# A helical minibinder against an X8 domain protein from ginger

## The starting design

The starting design was a helical minibinder of 87 residues, modelled against an X8 domain-containing protein from ginger (Zingiber officinale).

Target sequence: MSGKGPWCVANPNAQTEVLQANIDYVCGIVIGACGAIQEGASCYTTDIVRRASYPMNAYFYMYGHKDINCYFNGTGRIVHDDPGYGNCVYPS

Starting binder sequence: HKKLFKKLRKIAKKAQKKMKKLPEEDKEDAMVELLQKFAPMMGLEDRSLLKDPDIRRALKAAMEEAVFGDPEIAMDILIKFLEELIK

Predicted complex (target, then binder):
């Protein structure tokens, strides 16, 4: 069985305002990173940790699976279990 | 937001001096780390800064140059943009 990953997700204990800054940063510089988290899209959620995780992972995927690309000022962590849920699929 | 941009410029200038002393393979990581540090500083000051099209364009250009081009050129992009914001 071939595994997918790794992924970059938000730390659940990160400050909401910092996670929102991560969202705004990635949405501004990675084309297509935030379409899936818009209302009505497959990864839409009101959970700030999940909401930030999707664009942070898109950034991590886009710029390479390096530890530094998941740093996000200490608010990211690398995981090896698929963080997706329902119809929400994370790039890897 | 002039005080914020002056602070960011000072941080970037210190990082630039340090980057010139790093091995070439370490310069990309240094530049990526700096950009990731700046995002929460801007967002905590005023969330609308990270939504400003000019700021987004400059951050994108600096990040793409850091990863796909020359991290020292990426630093020059960032510093010149901050100087424009301070004017």
């Amino acid at each position: 069985m071939s595994g997918k990953g790794p992924w970059c997700v938000a730390n659940p204990n990160a400050q909401t305002e910092v996670l929102q800054a991560n969202i705004d940063y990635v949405c501004g510089i990675v084309i297509g990173a935030c379409g899936a988290i818009q209302e009505g899209a497959s990864c839409y959620t009101t959970d700030i940790v999940r909401r930030a995780s999707y664009p942070m992972n898109a950034y991590f995927y886009m710029y390479g699976h390096k530890d530094i690309n998941c740093y996000f000022n200490g608010t990211g962590r690398i995981v090896h279990d698929d963080p997706g849920y329902g119809n929400c699929v994370y790039p890897s | 937001h002039k005080k914020l941009f002056k602070k960011l410029r000072k941080i970037a200038k210190k990082a630039q001096k340090k980057m010139k002393k790093l091995p070439e393979e370490d310069k990309e990581d240094a530049m990526v780390e700096l950009l990731q540090k700046f995002a929460p500083m801007m967002g905590l000051e005023d969330r609308s800064l990270l939504k400003d099209p000019d700021i987004r364009r400059a951050l994108k250009a600096a990040m793409e140059e850091a990863v796909f081009g020359d991290p020292e050129i990426a630093m020059d992009i960032l510093i010149k943009f901050l100087e424009e914001l301070i004017k």

The binder lay across a largely helical face of the target. On binder helix 2, Glu28 and Asp29 formed salt bridges with target Lys66, while Gln36 hydrogen-bonded near the target's Phe72 loop. Helix 3 rested by target Gln20, Ala21 and Asp24, and helix 4 covered target Tyr25, Ile29, Tyr59 and Tyr63.

All structures and binding effects here came from computation, not from experiment. Each step applied one or more swaps to the reference, meaning the best design up to that point.

## Helix 2 and its neighbours

Step 1 combined E28K, V32M and G43E. Binder Glu28 had paired with target Lys66, Val32 had packed on target Ile68, and Gly43 had grazed target Ala21. Predicted binding was reduced. Lys28 found no steady partner, and Met32 made only faint contacts. Glu43 packed against the target but sat near its like-charged Asp24, which lost its salt bridge to binder Arg47. Poorer charge pairing at both sites probably contributed, though the swaps were not separated.

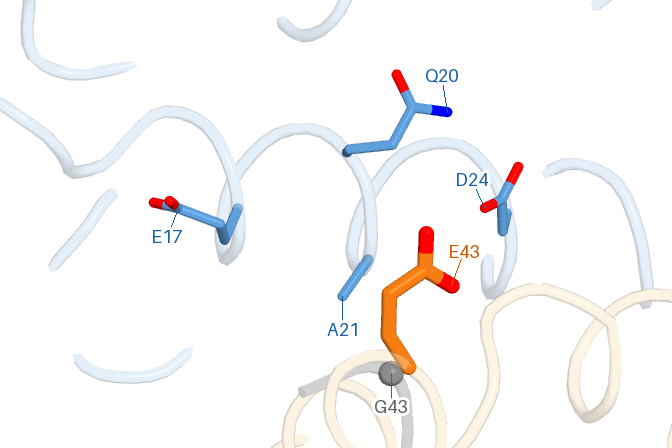
G43E beside target Glu17, Gln20, Ala21 and Asp24, with the old side chain gray, the new one orange and target residues blue. Here and below, any dashes link polar atoms that lie close in one sampled model; the discussion ignores those that don't recur across predictions.

Step 2 made the single swap L35R, at a helix 2 leucine that only brushed target Tyr25. Predicted binding fell sharply, and the binder had no reliable placement. A long, charged side chain may have been hard to accommodate beside that aromatic ring.

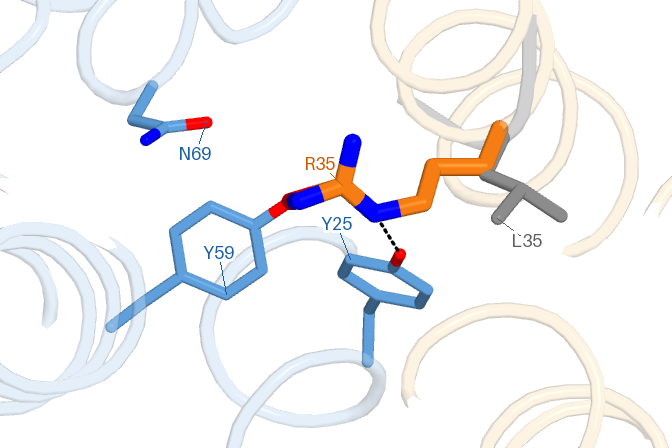
L35R with target Tyr25, Tyr59 and Asn69.

In step 3, M19F changed a helix 1 methionine with no steady target contact. The result was a large reduction in predicted binding, with no trustworthy pose. Interface contacts did not explain this, although a rigid ring could have disturbed the packing of the binder's own helices.

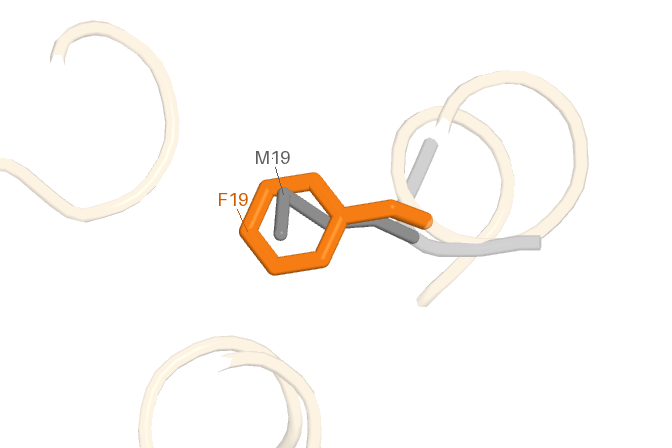
M19F laid onto the reference pose, with no target residue close enough to draw.

Step 4 brought together E28W, Q36E and L50M. Besides the Glu28 salt bridge, this involved binder Gln36, which hydrogen-bonded to target Tyr59 and the backbone of target Ile68 and Phe72, and Leu50 of helix 3, which packed on target Ala21 and Asp24. Predicted binding was greatly reduced, leaving the pose uncertain. Tryptophan cannot form a salt bridge, and glutamate lacks glutamine's hydrogen-bond donor, so either change might have mattered.

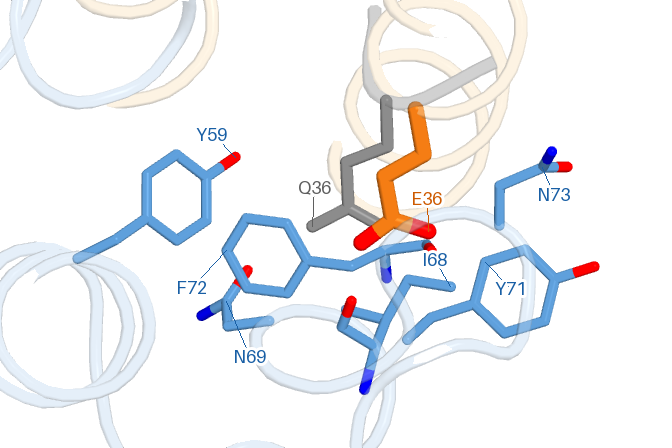
Q36E laid onto the reference pose, near target Tyr59, Ile68, Asn69, Tyr71, Phe72 and Asn73.

## Helix 4 and the target's tyrosines

Step 5 tried G43R, K60E and V67I. Binder Gly43 lay near target Ala21, while on helix 4 Lys60 packed on target Ile29 and Val67 on target Tyr63. Predicted binding dropped steeply, and no dependable arrangement emerged. Added bulk at position 43 or the charge reversal at 60 could have been responsible.

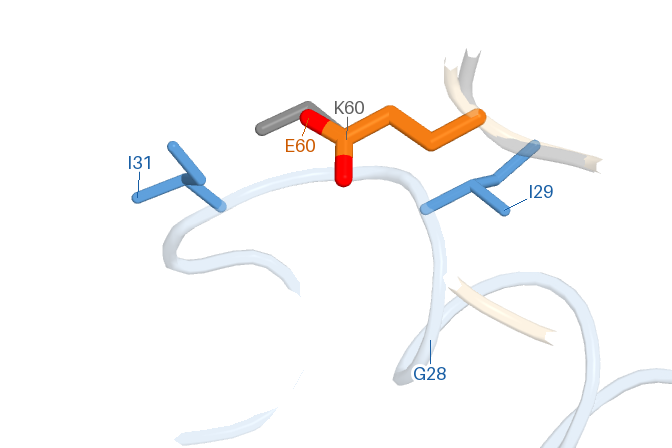
K60E laid onto the reference pose, near target Gly28, Ile29 and Ile31.

Step 6 was M63Y alone, at a binder methionine nestled among target Ile29, Tyr59 and Tyr63. Predicted binding improved, and this design became the reference. The new tyrosine kept those contacts and added a hydrogen bond to target Asn69. Nearby, binder Leu35 replaced Leu59 against target Tyr25, and binder Val67 lost its packing. The ring likely suited this aromatic patch, with its hydroxyl reaching a polar partner at the edge.

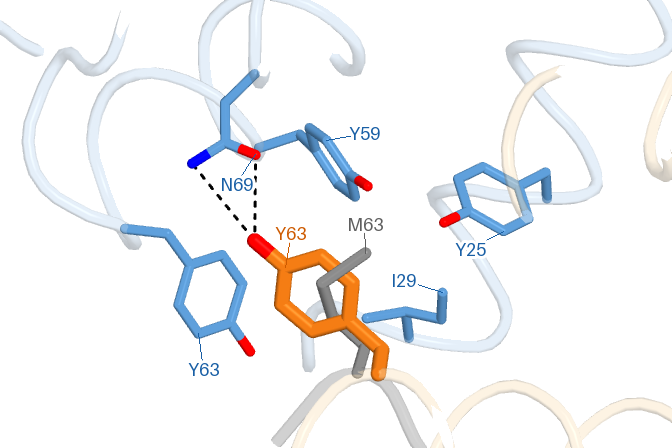
M63Y among target Tyr25, Ile29, Tyr59, Tyr63 and Asn69.

Step 7 introduced V32N, L44R and K60M, where the binder had packed on target Ile68, on Glu17 and Val18, and on Ile29, respectively. A large reduction in predicted binding followed. Yet Asn32 hydrogen-bonded to target Tyr59 and Asn69, Arg44 bonded to target Gln15 and formed a salt bridge with Glu17, and Met60 kept its packing. Binder Tyr63 lost its bond to target Asn69. The new polar contacts may not have repaid the loss of nonpolar packing, since polar groups must shed water to pair up.

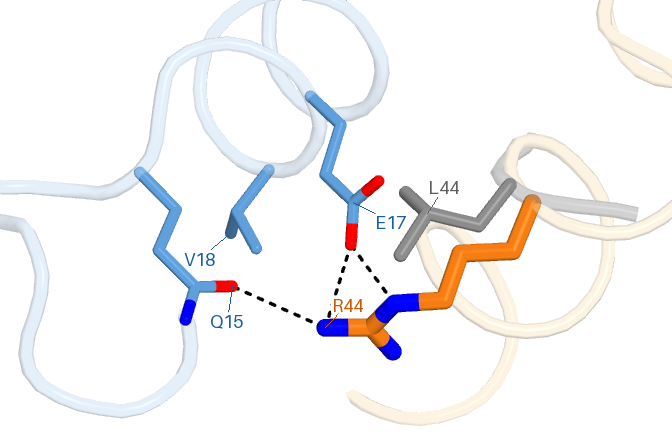
L44R with target Gln15, Glu17 and Val18.

## Gln36 and the surrounding rim

Step 8 isolated Q36I. In the reference, binder Gln36 hydrogen-bonded to the backbone of target Ile68 and Phe72, packed on Phe72, and bonded through its own backbone to target Asn73. Predicted binding was much reduced, with no credible pose. Isoleucine has no side-chain hydrogen-bonding groups, which suggested that the amide helped anchor the binder.

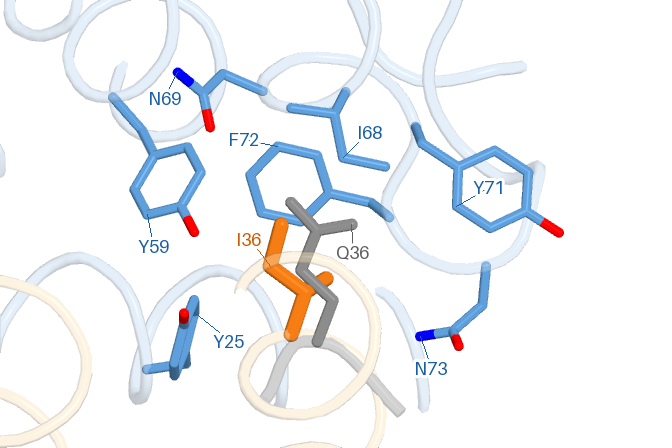
Q36I laid onto the reference pose, near target Tyr25, Tyr59, Ile68, Phe72 and Asn73.

Step 9 grouped E33F, A39S and L50H. Binder Glu33 had rested on target Tyr71, Ala39 on target Tyr25, and Leu50 on target Ala21 and Asp24. The combination reduced predicted binding considerably. Phe33 packed on target Ile68 and Tyr71, Ser39 added a hydrogen bond to the backbone of target Ala21, and His50 lay on target Asp24 and Tyr25. Binder Tyr63 again lost its hydrogen bond. These contacts offered no clear explanation, though polar groups may have suited the Tyr25 surface poorly.

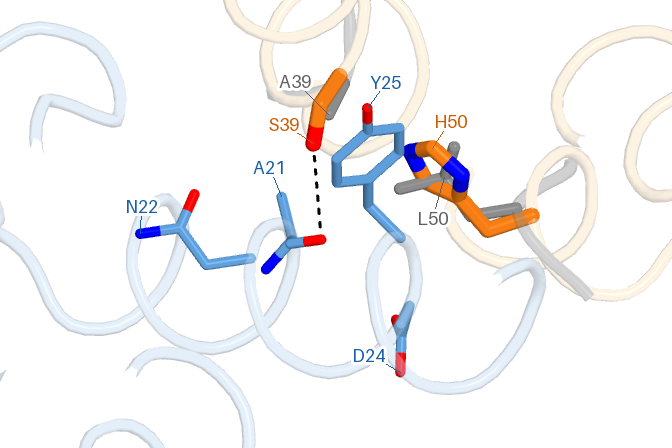
L50H and A39S with target Ala21, Asn22, Asp24 and Tyr25.

In step 10 the swaps were R47L, R56S and F68M. Binder Arg47 now only skimmed target Gln20 and Asp24, while Arg56 packed on target Gly28 and Phe68 on target Tyr63. Predicted binding fell a long way, and the placement became unreliable. A short serine might not have reached Gly28, and methionine gave up an aromatic pairing, but neither was tested alone.

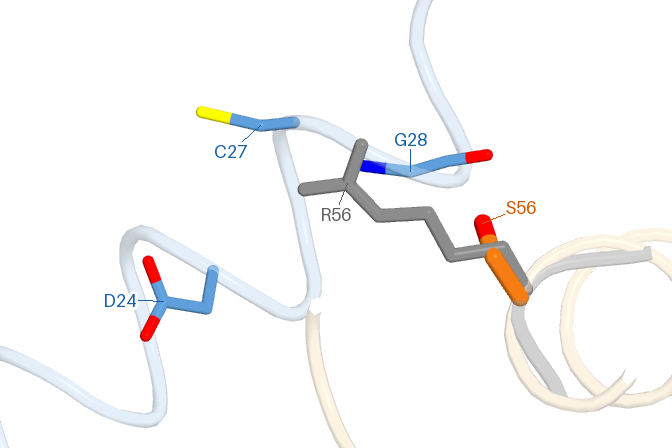
R56S laid onto the reference pose, near target Asp24, Cys27 and Gly28.

Step 11 applied E28Y, E33W and L50H, replacing the binder's partners for target Lys66, Tyr71 and the Ala21–Asp24 patch. Predicted binding was strongly reduced, with no well-defined complex. Removing two acidic residues near target Lys66 was one plausible cause. L50H was shared with step 9, but both times other swaps accompanied it.

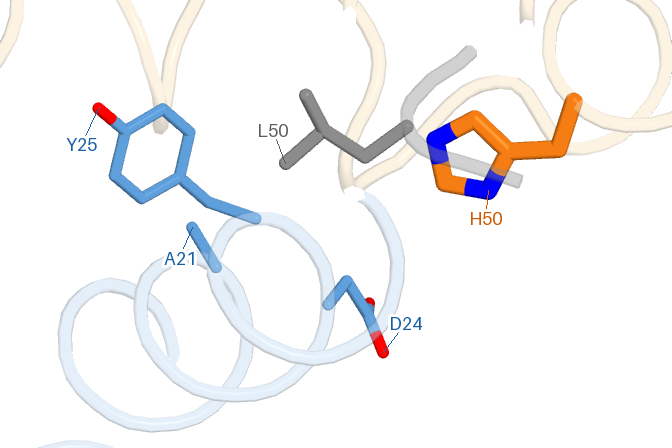
L50H laid onto the reference pose, near target Ala21, Asp24 and Tyr25.

Step 12 shortened a helix 4 side chain with E64D, where the glutamate had just reached target Tyr63. Predicted binding was essentially unchanged, so the reference stayed. Asp64 made no steady contact, binder Gln36 regained its bond to target Tyr59, and binder Lys60 slipped off target Ile29. Position 64 seemed peripheral enough to accept either acid.

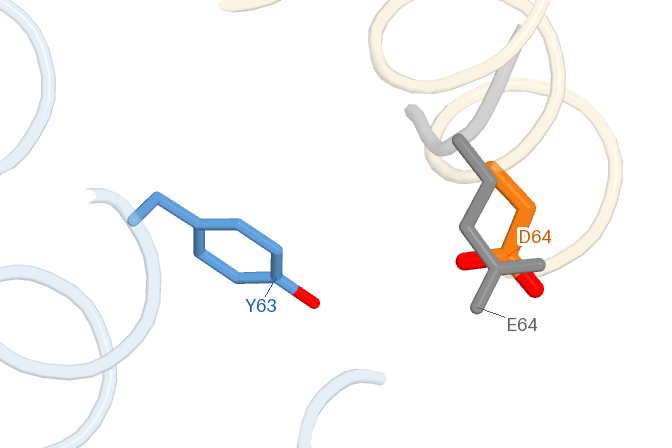
E64D beside target Tyr63.

## The middle and end of helix 2

Step 13 joined Q36N, R56K and K60H. Binder Gln36 had bonded to the target backbone, while Arg56 and Lys60 lay on target Gly28 and Ile29. Predicted binding declined heavily, and no convincing pose was found. Asparagine keeps the amide but is one carbon shorter, so it may have fallen short of its partners, though the helix 4 swaps could also have contributed.

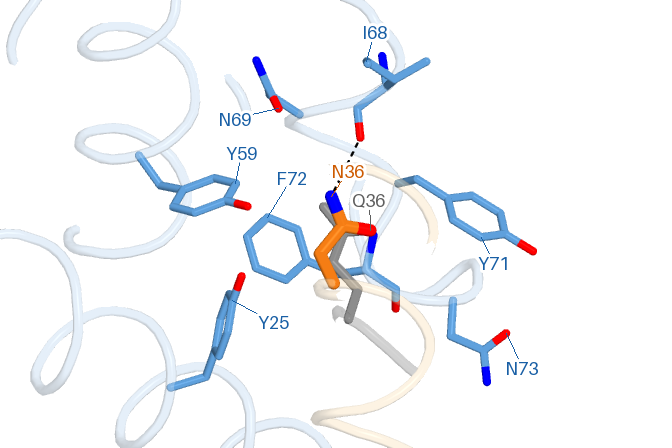
Q36N with target Tyr25, Tyr59, Ile68, Asn69, Phe72 and Asn73.

Step 14 made A39T, P40G and L44F. Binder Ala39 had touched target Tyr25, Pro40 target Val18, and Leu44 target Glu17 and Val18. The outcome was a major reduction in predicted binding and an unsettled pose. Glycine removes side-chain packing and loosens a helix, while the other two swaps could have crowded the interface.

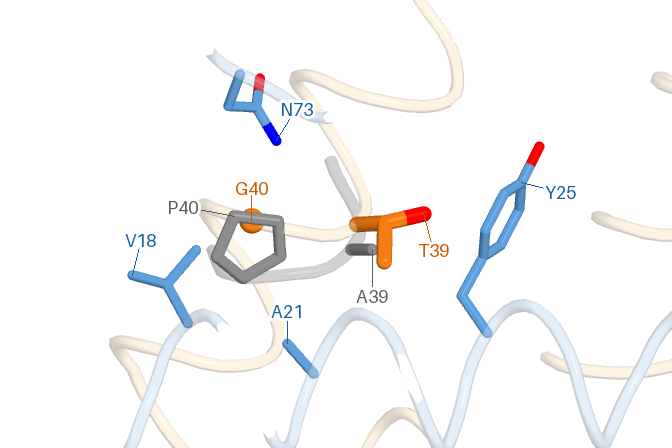
A39T and P40G with target Val18, Ala21, Tyr25 and Asn73.

Step 15 tested M42I, at a helix 2 methionine without a steady target contact. Predicted binding was severely reduced, and the binder could not be placed with confidence. As with Met19, the contacts gave no reason. Branching close to the backbone may have upset the binder's own shape.

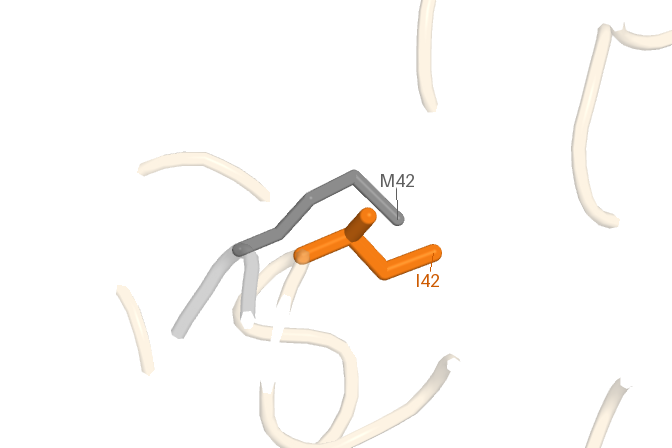
M42I laid onto the reference pose, with no target residue close enough to draw.

Step 16 combined L35N, Q36V and L44F. Binder Leu35 had packed on target Tyr25, Gln36 had held the target backbone around Phe72, and Leu44 had covered target Glu17 and Val18. Again predicted binding was far lower, without a reliable pose. Valine, like isoleucine, lacks the amide, which might have been enough, but the other swaps clouded that reading.

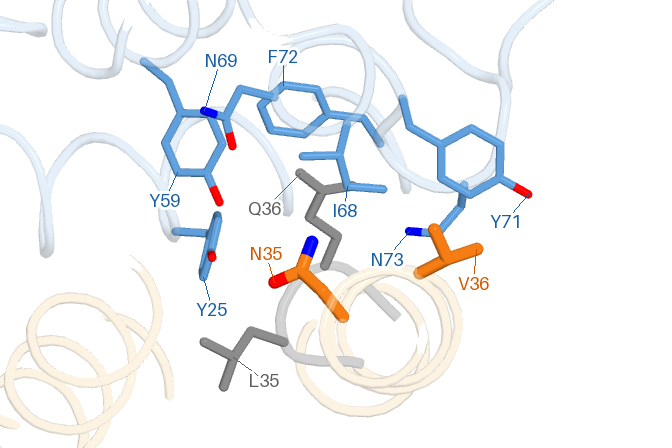
Q36V and L35N laid onto the reference pose, near target Tyr25, Tyr59, Ile68, Phe72 and Asn73.

Step 17 used Q36W alone, putting a large ring in place of the glutamine that bonded to target Ile68 and Phe72. This reduced predicted binding by a wide margin. Trp36 packed on target Tyr25, Tyr59 and Phe72, but the hydrogen bonds disappeared and binder Leu35 lost its packing on Tyr25. Aromatic contact apparently could not replace a well-placed amide.

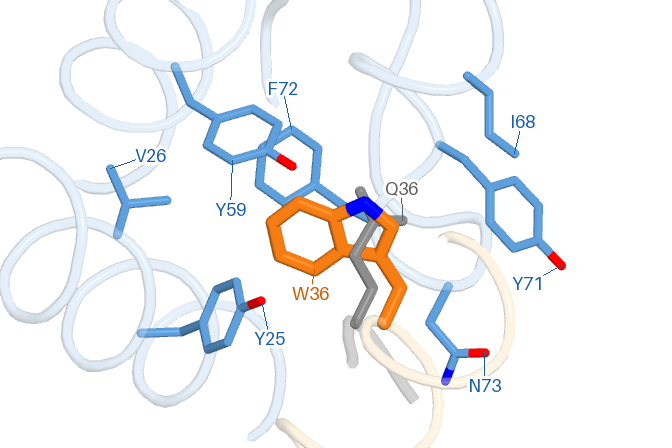
Q36W among target Tyr25, Tyr59, Ile68, Phe72 and Asn73.

## Across helices 2, 4 and 5

Step 18 comprised P40L, Y63M and I73E. Binder Pro40 had packed on target Val18, binder Tyr63 had filled the aromatic patch and bonded to target Asn69, and Ile73 of helix 5 had no steady target contact. Predicted binding improved, making this the new reference.

Leu40 reached both target Val18 and Asn73. The restored Met63 kept the packing without the hydrogen bond, and Glu73 stayed clear of the target. Binder Leu50 and Leu59 settled on target Tyr25 as Leu35 left it, and Gln36 traded packing on target Phe72 for a bond to Tyr59. Leucine may have offered more nonpolar surface and a more regular helix than proline, but no swap could be credited alone.

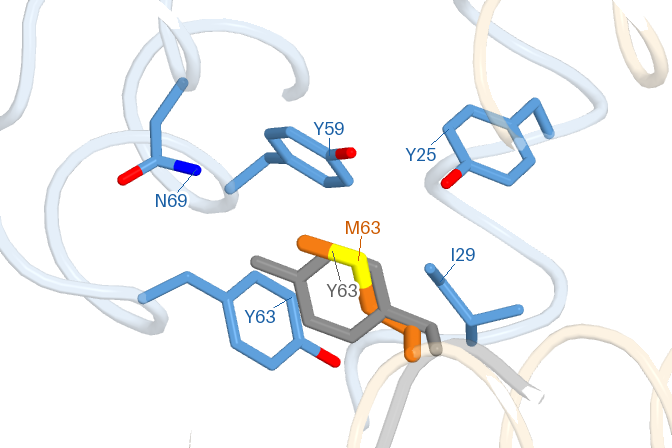
Y63M among target Tyr25, Ile29, Tyr59, Tyr63 and Asn69.

Step 19 tried F38L, A61T and E64D. Binder Phe38 and Ala61 had no steady target contacts, and Glu64 lightly touched target Tyr63. Predicted binding stayed about the same, and the swaps were not kept. Asp64 hydrogen-bonded to target Tyr63, while Leu38 and Thr61 remained out of contact. Binder Phe68 gained packing on target Met62 as Lys60 lost target Ile31. These changes at the rim probably mattered little or cancelled out.

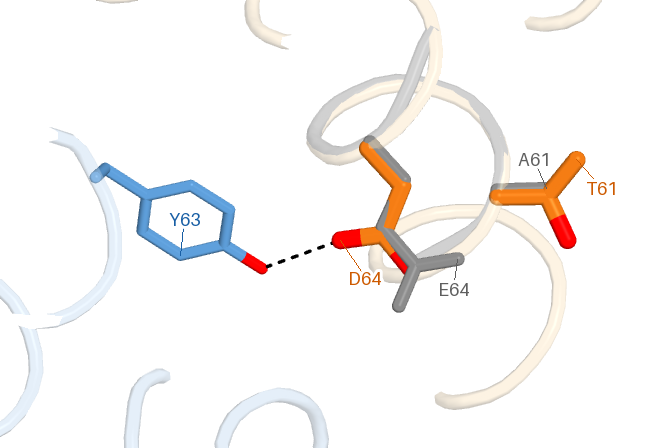
E64D and A61T with target Tyr63.

## What the target wants from a binder

The best design came from step 18. It differed from the start only by P40L and I73E, yet its predicted binding was greatly improved and its interface was confidently modelled.

Final binder sequence: HKKLFKKLRKIAKKAQKKMKKLPEEDKEDAMVELLQKFALMMGLEDRSLLKDPDIRRALKAAMEEAVFGDPEEAMDILIKFLEELIK

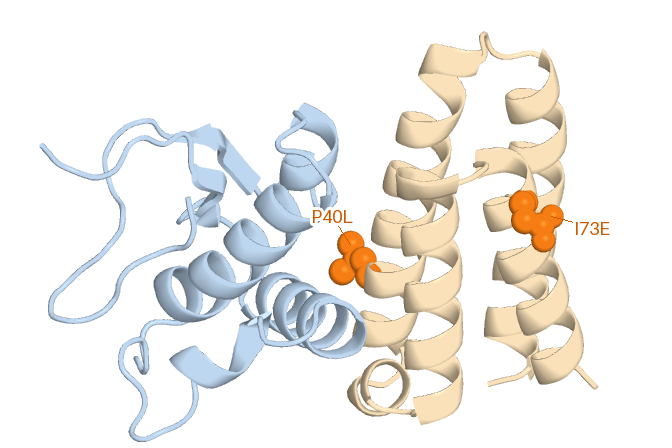
The final complex, with the target pale blue, the binder pale orange and side chains that differ from the start as orange spheres.

The predictions favored glutamine at binder position 36, hydrogen-bonded to target Tyr59 and the backbone of Ile68 and Phe72. Every design that replaced it fared much worse, including two single swaps.

Around that anchor, they favored mostly nonpolar packing: binder Ala39, Leu50 and Leu59 on target Tyr25, Leu40 on target Val18, Val32 on target Ile68, and Val67 and Phe68 on target Tyr63. Binder position 63 accepted methionine or tyrosine against target Ile29, Tyr59 and Tyr63. Acidic side chains at binder positions 28 and 29 complemented target Lys66, although the evidence for Glu28 came only from combined swaps and Asp29 was never varied.

The predictions argued against arginine at binder position 35 and, less directly, against an acid facing target Asp24 or trading nonpolar packing for extra polar contacts. They also favored keeping binder Met19 and Met42, whose replacement was costly even though neither steadily touched the target.